A nanobody against S-adenosylmethionine decarboxylase

The starting design is a 121-residue nanobody that sits against a helix and the neighbouring strands and loops near the C-terminus of its target, S-adenosylmethionine decarboxylase. Every structure and every verdict on binding here is computed rather than measured.

Target sequence: MIYHKHLLVNAKVNNPINTEESGIEFLKNLVNQINMKIIKGPFASYVDAPGNRGLTAIVMIETSHIAFHIWDELDPALIQFDLYTCGQLDLDAVLKTFGSQFDIKEIDWVLFDRESGFVVEAQSS

Starting nanobody: QVQLVESGGGLVQAGGSLRLSCAASGFIFSLGFLRWYRQAPGKEREWVAAIYIGDGSAYYADSVKGRFTISRDNAKNTVYLQMNSLKPEDTAVYYCNVLQIYRGRKSKNYWGQGTQVTVSA

Predicted starting complex, target first:
């Protein structure tokens, strides 16, 4: 069975990740918690450009990819997170992993089924 | 609405132990975290420990690993923080928190009013 799941998460957190090593470790842990397999990476880079400082991290998984960006010049910091998969997705495990890593102040999310367009399967609001 | 009441704080000598309790009332979904924070005078509030409501997985800040244990009584909606080998730097007001993540509405943080822990040298 082939799925077309796309999870987007917007989170505001007090303890952003700001090292490449920690970004890589977060993605490795997340992939493990959702029972998926890494095929390339993770890769991470800290962008030190005024007005756009923060960490970007990405990993290729057997069933597509995960990426996130953290803007740590904001208080609280902003995380934009993107998970696309053609497999089954344990949404609760993703959200659990966010809450175990971050001191979350706000979290919003939407899960799309993208097989025949952009159909909202579930969302936070 | 979730209400949280902490208890168990007090004065203890360095090296001693205390157990904090947090009684939660109201409806709490399995997708969420029961958390302990602390705030020393003049400092920002910091995260100490968390327990995932769904399966009881526990997480700790590095400063307390091996000394503190978070646990939960599901039947009573009560969270505990067992604090061992206490140090003067553990002196703070300790706050209980619930992060509740909902389907169909915005996530919410709920806070208790705090309990004072003082560790004397």
């Amino acid at each position: 069975m082939i799925y077309h799941k796309h999870l987007l998460v917007n989170a505001k957190v007090n303890n952003p990740i700001n090292t490449e090593e920690s970004g890589i470790e977060f993605l490795k842990n997340l992939v493990n918690q959702i029972n998926m397999k890494i095929i390339k990476g993770p890769f991470a880079s800290y962008v030190d450009a005024p007005g756009n400082r923060g960490l970007t991290a990405i990993v290729m998984i057997e069933t597509s990819h995960i990426a996130f960006h953290i803007w740590d010049e904001l208080d609280p910091a902003l995380i934009q997170f993107d998970l696309y998969t053609c497999g089954q997705l344990d949404l609760d495990a993703v959200l659990k992993t966010f809450g175990s890593q971050f001191d979350i102040k706000e979290i919003d999310w939407v899960l799309f089924d993208r097989e025949s367009g952009f159909v909202v399967e579930a969302q936070s609001s | 609405q979730v209400q949280l009441v902490e208890s168990g704080g007090g004065l203890v000598q360095a090296g001693g132990s205390l157990r904090l309790s947090c009684a939660a009332s109201g409806f709490i979904f399995s997708l969420g975290f029961l958390r302990w924070y602390r705030q020393a005078p003049g400092k920002e509030r910091e995260w100490v420990a968390a327990i995932y409501i769904g399966d009881g997985s526990a997480y700790y800040a590095d400063s307390v690993k091996g000394r503190f244990t978070i646990s939960r009584d599901n039947a009573k909606n009560t969270v505990y923080l067992q604090m061992n080998s206490l140090k003067p730097e553990d002196t703070a007001v300790y706050y209980c928190n619930v992060l509740q993540i909902y389907r169909g509405r915005k996530s919410k943080n709920y806070w208790g009013q705090g309990t004072q822990v003082t560790v004397s040298a």

Residues are numbered sequentially along each chain, without an antibody scheme. The binder's first two binding loops, CDR1 and CDR2, cover the target helix from Asp92 to Ser100, while binder Arg35 and Tyr37 hold target Asp103 just beyond it. The third loop, CDR3, lies across target Leu95, Ile104, Ile107 and Trp109 and reaches the backbone of Gln123 and Ser124. Each variant makes replacements in the incumbent, the best binder so far, and only a variant predicted to be stronger is carried forward.

With L31Y+R35S, both in CDR1, the modelled interaction gets much weaker. Binder Leu31 rests on target Asp92 and Leu95, and binder Arg35 forms a salt bridge with target Asp103. The variant has no reliable pose, but serine cannot supply that charge pair, and tyrosine may crowd the helix.

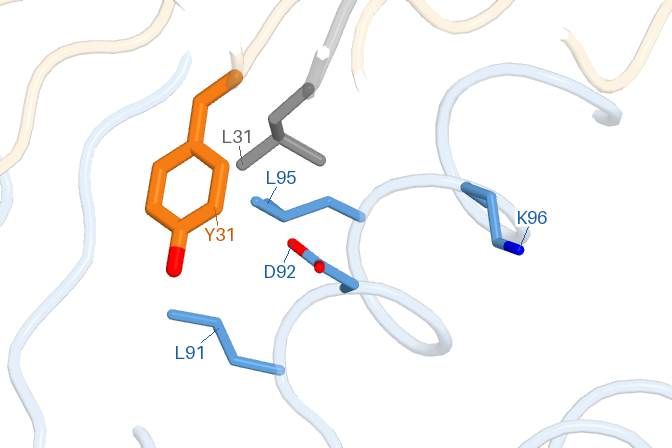
L31Y, with the old side chain in gray, the new one in orange, and target Leu91, Asp92, Leu95 and Lys96 in blue. In every panel, a dashed line is a polar contact in that particular model; some don't hold up in repeat predictions, and the text doesn't count them.

Y52Q+S107L weakens the modelled interaction sharply and leaves the binder's placement uncertain. In the incumbent, CDR2 Tyr52 lies against target Lys96, and CDR3 Ser107 hydrogen-bonds to the backbone of target Ile107. Losing either the ring or the serine hydroxyl could matter.

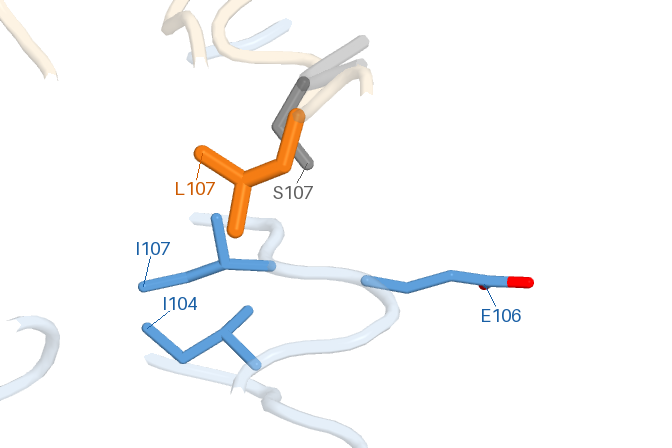
S107L, laid onto the incumbent's pose, near target Ile104, Glu106 and Ile107.

D55S+L99R+K106D gives a far weaker modelled interaction, with no dependable pose. CDR2 loses the Asp55 charge that pairs with target Lys96, and CDR3 gains a charge where Leu99 meets the nonpolar target Ile104. Both look costly, though the charge reversal at binder Lys106, near target Asp108, may also contribute.

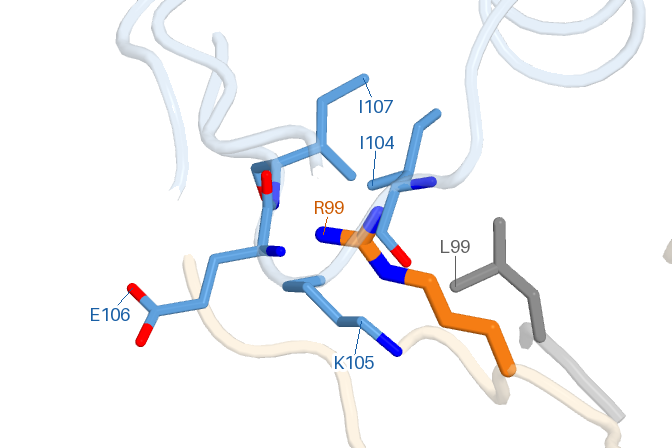
L99R, overlaid on the incumbent's pose, beside target Ile104 through Ile107.

For F33Y+Y52R+Y59D, the modelled interaction is much weaker. The incumbent's three rings line the target helix: Phe33 against Lys96 and Gly99, Tyr52 against Lys96, and Tyr59 against Ser100. The variant cannot be placed with confidence, but trading two rings for charges, one of them positive and beside a lysine, plausibly spoils this cover.

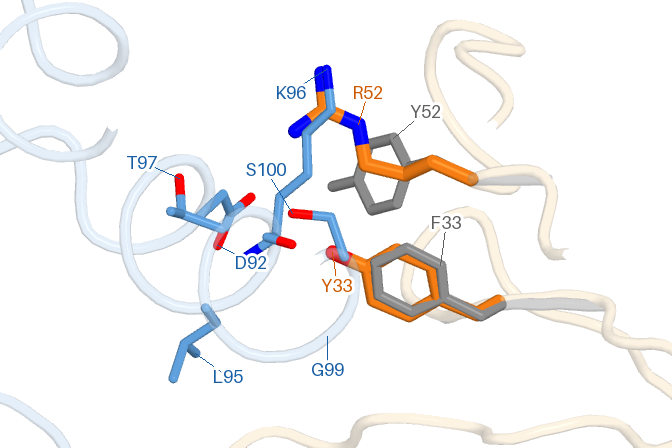
F33Y+Y52R, laid onto the incumbent's pose, around target Lys96, Gly99 and Ser100.

The CDR3 variant Y102Q+G104A+K106V greatly weakens the modelled interaction. Binder Gly104 makes backbone hydrogen bonds with target Gln123 and Ser124, whereas alanine only brushes the chain's end. Binder positions 102 and 106 have faint contacts beforehand and fainter ones, or none, afterwards. The loop appears to loosen, but no single replacement can be blamed.

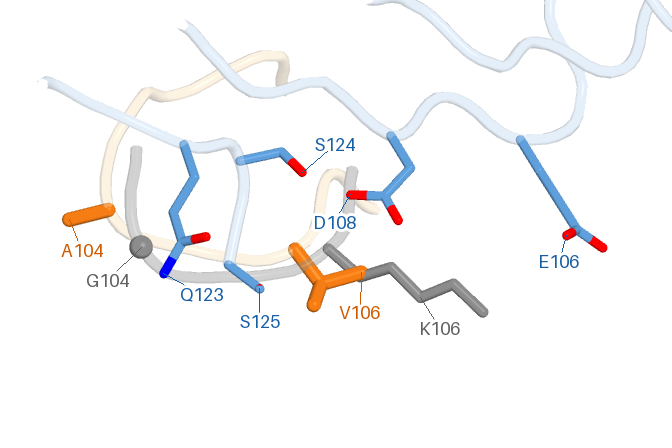
G104A+K106V near target Asp108, Gln123, Ser124 and Ser125.

Under Y59H+S107K, the modelled interaction becomes far weaker, and no trustworthy pose emerges. Histidine offers target Ser100 a smaller, more polar ring than binder Tyr59 does. Lysine puts a long, charged chain where binder Ser107 bonds to the backbone of target Ile107, perhaps more than the space allows.

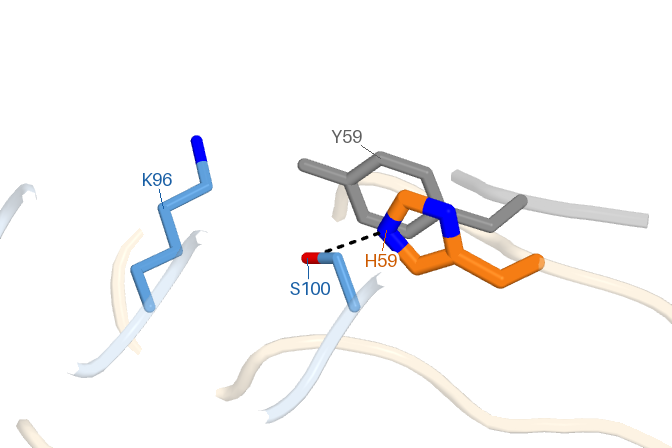
Y59H beside target Lys96 and Ser100.

With I101F+G104H, both in CDR3, the modelled interaction gets stronger, and this variant becomes the incumbent. Binder Phe101 keeps isoleucine's contacts with target Leu95 and Ile107, reaches Ile104 as well, and adds a hydrogen bond from its backbone to target Trp109. Binder His104 loses glycine's backbone bonds and finds no steady partner, and binder Ser107 loses its hydrogen bond too. Fuller coverage of the hydrophobic patch is the likeliest explanation, although the replacements are not tested separately.

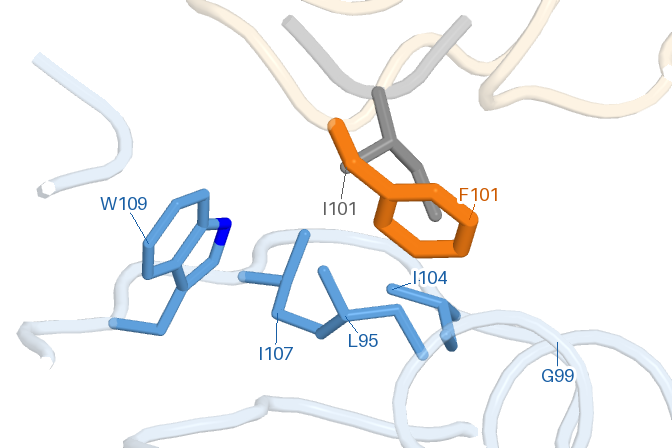
I101F among target Leu95, Ile104, Ile107 and Trp109.

D55Y+S57V makes the modelled interaction much weaker and the pose unreliable. CDR2 Asp55 and Ser57 hold target Lys96 through a salt bridge and a hydrogen bond. Tyrosine has no negative charge and valine no hydroxyl, so the lysine's charged tip probably loses its partners.

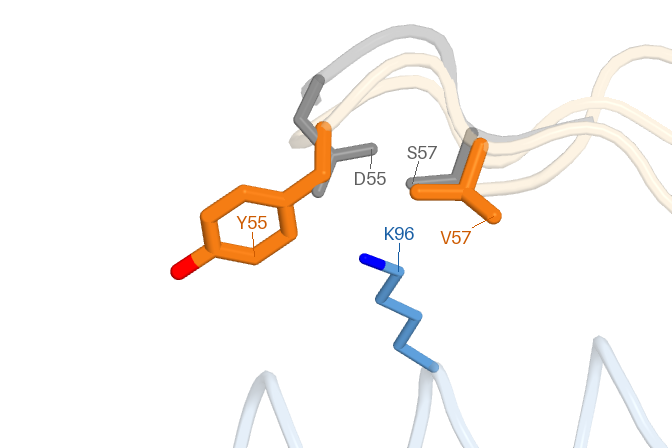
D55Y+S57V, overlaid on the incumbent's pose, next to target Lys96.

After L99W+K108H, the modelled interaction is far weaker. Yet binder Trp99 extends leucine's contact with target Ile104 to Lys105 and Ile107. Binder His108 also presses on target Ile107 and bonds to its backbone, where lysine hardly made contact. These added contacts do not explain the result.

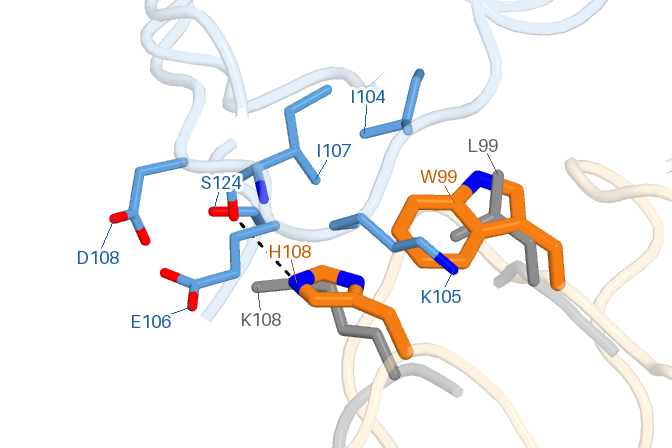
L99W+K108H along target Ile104, Lys105 and Ile107.

F33W+Y52W strengthens the modelled interaction, and both replacements pass into the new incumbent. Binder Trp33 covers target Lys96, Gly99 and Ser100, as phenylalanine does in the preceding incumbent, while binder Trp52 keeps target Lys96 and adds Leu95. In CDR3, Arg103 and His104 gain backbone hydrogen bonds with target Gln123, though Phe101 slips off target Ile104. Broader rings may cover the helix better, but the shift in CDR3 could also contribute.

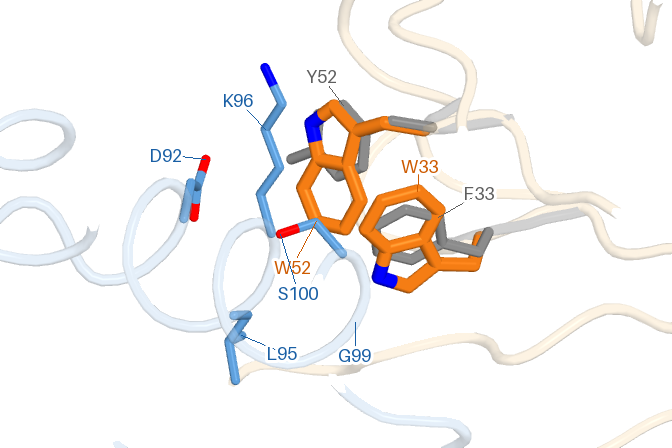
F33W+Y52W against target Leu95, Lys96, Gly99 and Ser100.

D55V+F101Y+R103K leaves the modelled interaction much weaker, without a credible pose. Valine removes the salt bridge to target Lys96, and tyrosine brings a hydroxyl toward the nonpolar target Leu95 and Ile107. Lysine keeps the charge of binder Arg103 but may not reproduce its salt bridge with target Asp92.

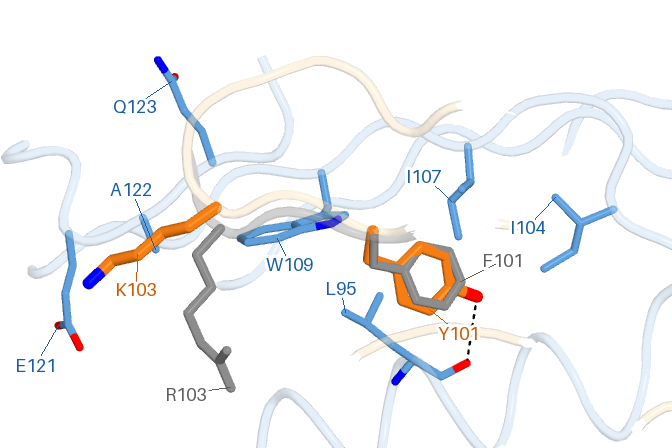
F101Y+R103K near target Leu95, Ile107, Trp109 and Gln123.

For W33F+L99F+Y102P, the modelled interaction is stronger, making this the incumbent. Binder Phe99 touches target Ile107 as well as Ile104, binder Phe101 regains target Ile104, and binder Arg103 gains target Leu91. The restored Phe33 gives up target Ser100, while binder Pro102, like tyrosine, only grazes the target. Also lost are the contact of binder Trp52 with target Leu95 and the hydrogen bonds from binder Arg35 and Arg103 to the target backbone. Better hydrophobic packing, or a loop stiffened by proline, may outweigh those losses.

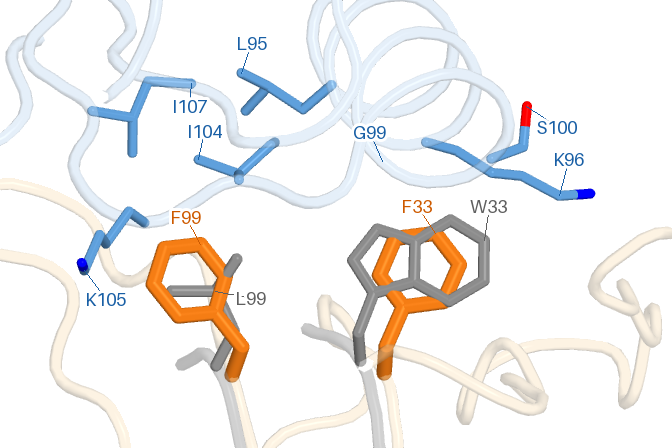
W33F+L99F with target Lys96, Gly99, Ile104 and Ile107.

F33I+S107R weakens the modelled interaction greatly. Binder Ile33 scarcely reaches target Gly99 and loses the ring's contact with Lys96, while binder Arg107 finds no lasting partner. Despite some gains elsewhere, CDR3 Lys106 loses the salt bridge to target Asp108 and the backbone bond to Ser124 that it makes in the incumbent. A flat ring may suit the helix surface at glycine better than a branched chain does.

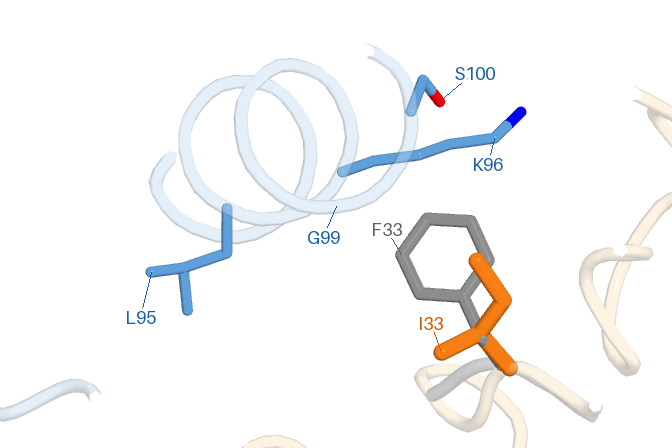
F33I facing target Leu95, Lys96, Gly99 and Ser100.

With L31F+R103Q, the modelled interaction gets far weaker. Binder Phe31 spreads from target Asp92 onto Leu91, Leu95 and Trp109. Binder Gln103 still touches target Trp109 but lacks arginine's salt bridge to Asp92, and binder Ser57 loses its bond to target Lys96. The extra packing apparently fails to make up for the lost polar contacts.

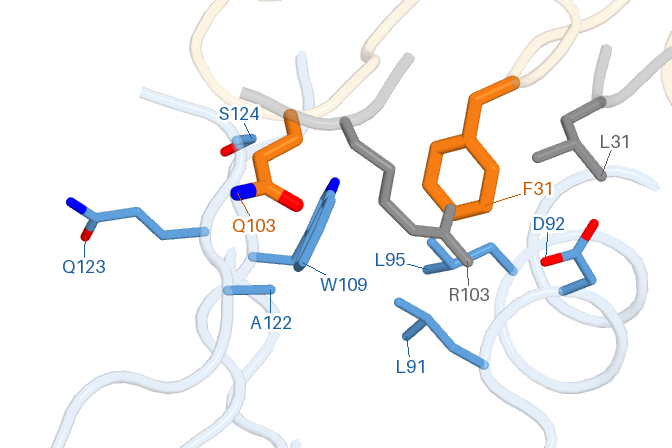
L31F+R103Q around target Leu91, Asp92, Leu95 and Trp109.

H104Y+R105N produces a much weaker modelled interaction. Binder Tyr104 keeps the backbone bond with target Gln123 but loses histidine's contact with Ala122, and binder position 105 stays peripheral. The cost may lie with their neighbours, since binder Arg103 leaves target Leu91 and Trp109, and binder Lys106 loses its salt bridge to target Asp108.

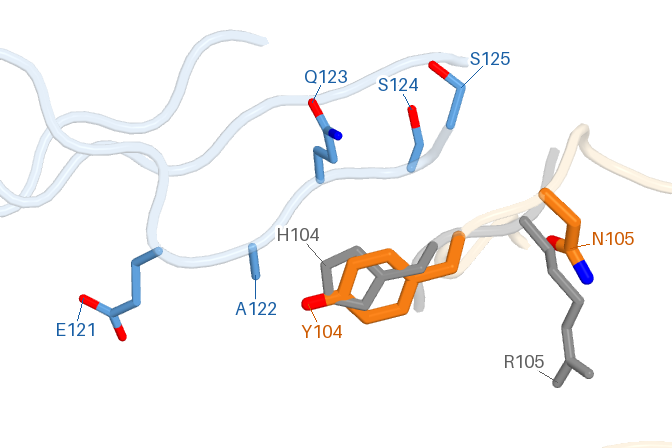
H104Y+R105N beside target Ala122, Gln123, Ser124 and Ser125.

Under H104G+R105S, the modelled interaction gets weaker, though less severely. Binder Gly104 bonds to the backbone of target Gln123 and Ser124, and binder Ser105 to that of Ser124. However, the binder no longer packs against target Ala122 through position 104 or against Leu91 through Arg103, and the salt bridge to target Asp108 goes again. Extra backbone bonds seem an incomplete substitute for these contacts.

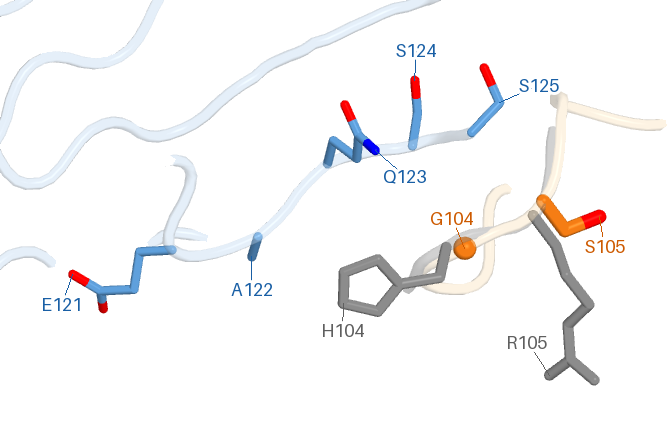
H104G+R105S along target Glu121 through Ser125.

F33Y+F99N+R105S makes the modelled interaction far weaker and its geometry uncertain. Asparagine puts a small polar group where binder Phe99 covers target Ile104 and Ile107, and tyrosine adds a hydroxyl near target Lys96 and Gly99. Either seems a likelier cause than the loss of binder Arg105, which only skims the target.

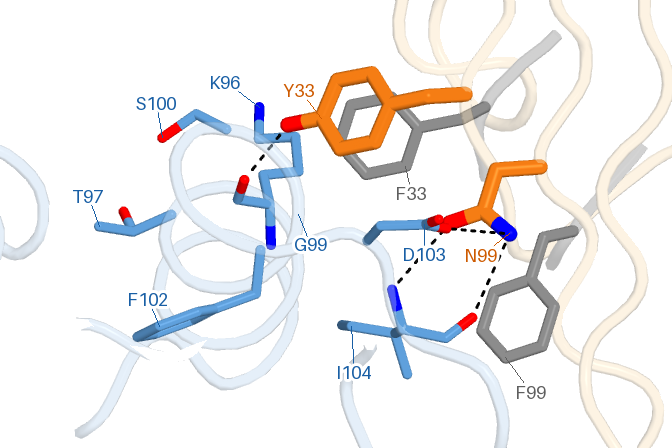
F33Y+F99N near target Lys96, Gly99, Asp103 and Ile104.

After D55Y+Y59L, the modelled interaction is much weaker, with no reliable pose. CDR2 again gives up its salt bridge to target Lys96, along with the ring that rests on target Ser100. Either loss could unseat the loop from the helix.

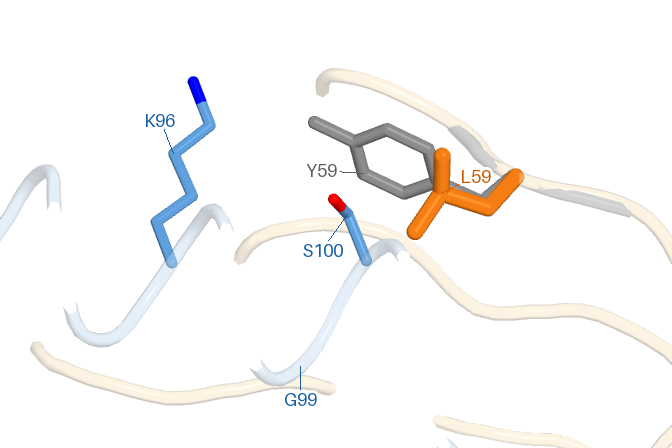
Y59L, laid onto the incumbent's pose, by target Lys96, Gly99 and Ser100.

The best design overall carries Y52W+L99F+I101F+Y102P+G104H. Its modelled interaction is much stronger than that of the starting design, and its interface is predicted with confidence.

Final nanobody: QVQLVESGGGLVQAGGSLRLSCAASGFIFSLGFLRWYRQAPGKEREWVAAIWIGDGSAYYADSVKGRFTISRDNAKNTVYLQMNSLKPEDTAVYYCNVFQFPRHRKSKNYWGQGTQVTVSA

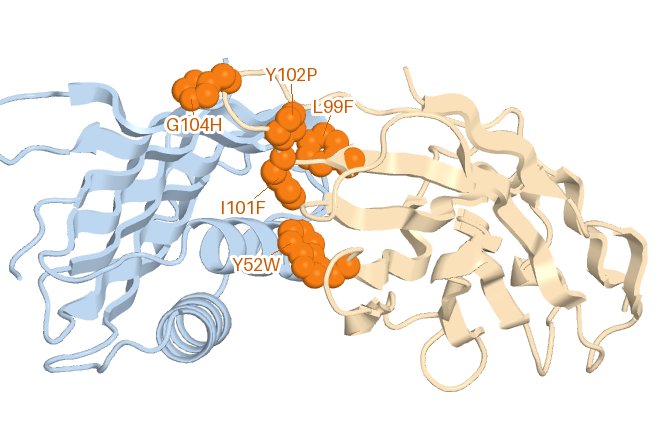
The final complex, with the target in pale blue, the binder in pale orange, and side chains that differ from the start as orange spheres.

Because replacements always come in groups, the preferences of single positions are inferences. The predictions favor an aromatic core, with phenylalanines at binder positions 99 and 101 over the patch formed by target Leu95, Ile104 and Ile107. Along the target helix, they favor phenylalanine or tryptophan at binder position 33, tryptophan at 52 and tyrosine at 59.

Around that core, the predictions favor matched charges: binder Arg35 with target Asp103, binder Asp55 (supported by Ser57) with target Lys96, binder Arg103 with target Asp92, and binder Lys106 with target Asp108. Binder His104 suits the target's end at Ala122 and Gln123, and proline is accommodated at binder position 102. The predictions disfavor variants that remove those charge pairs, put a polar side chain or tryptophan at binder position 99, use tyrosine at 33 or 101, give up the ring at 33, or enlarge Ser107, even when new contacts appear elsewhere.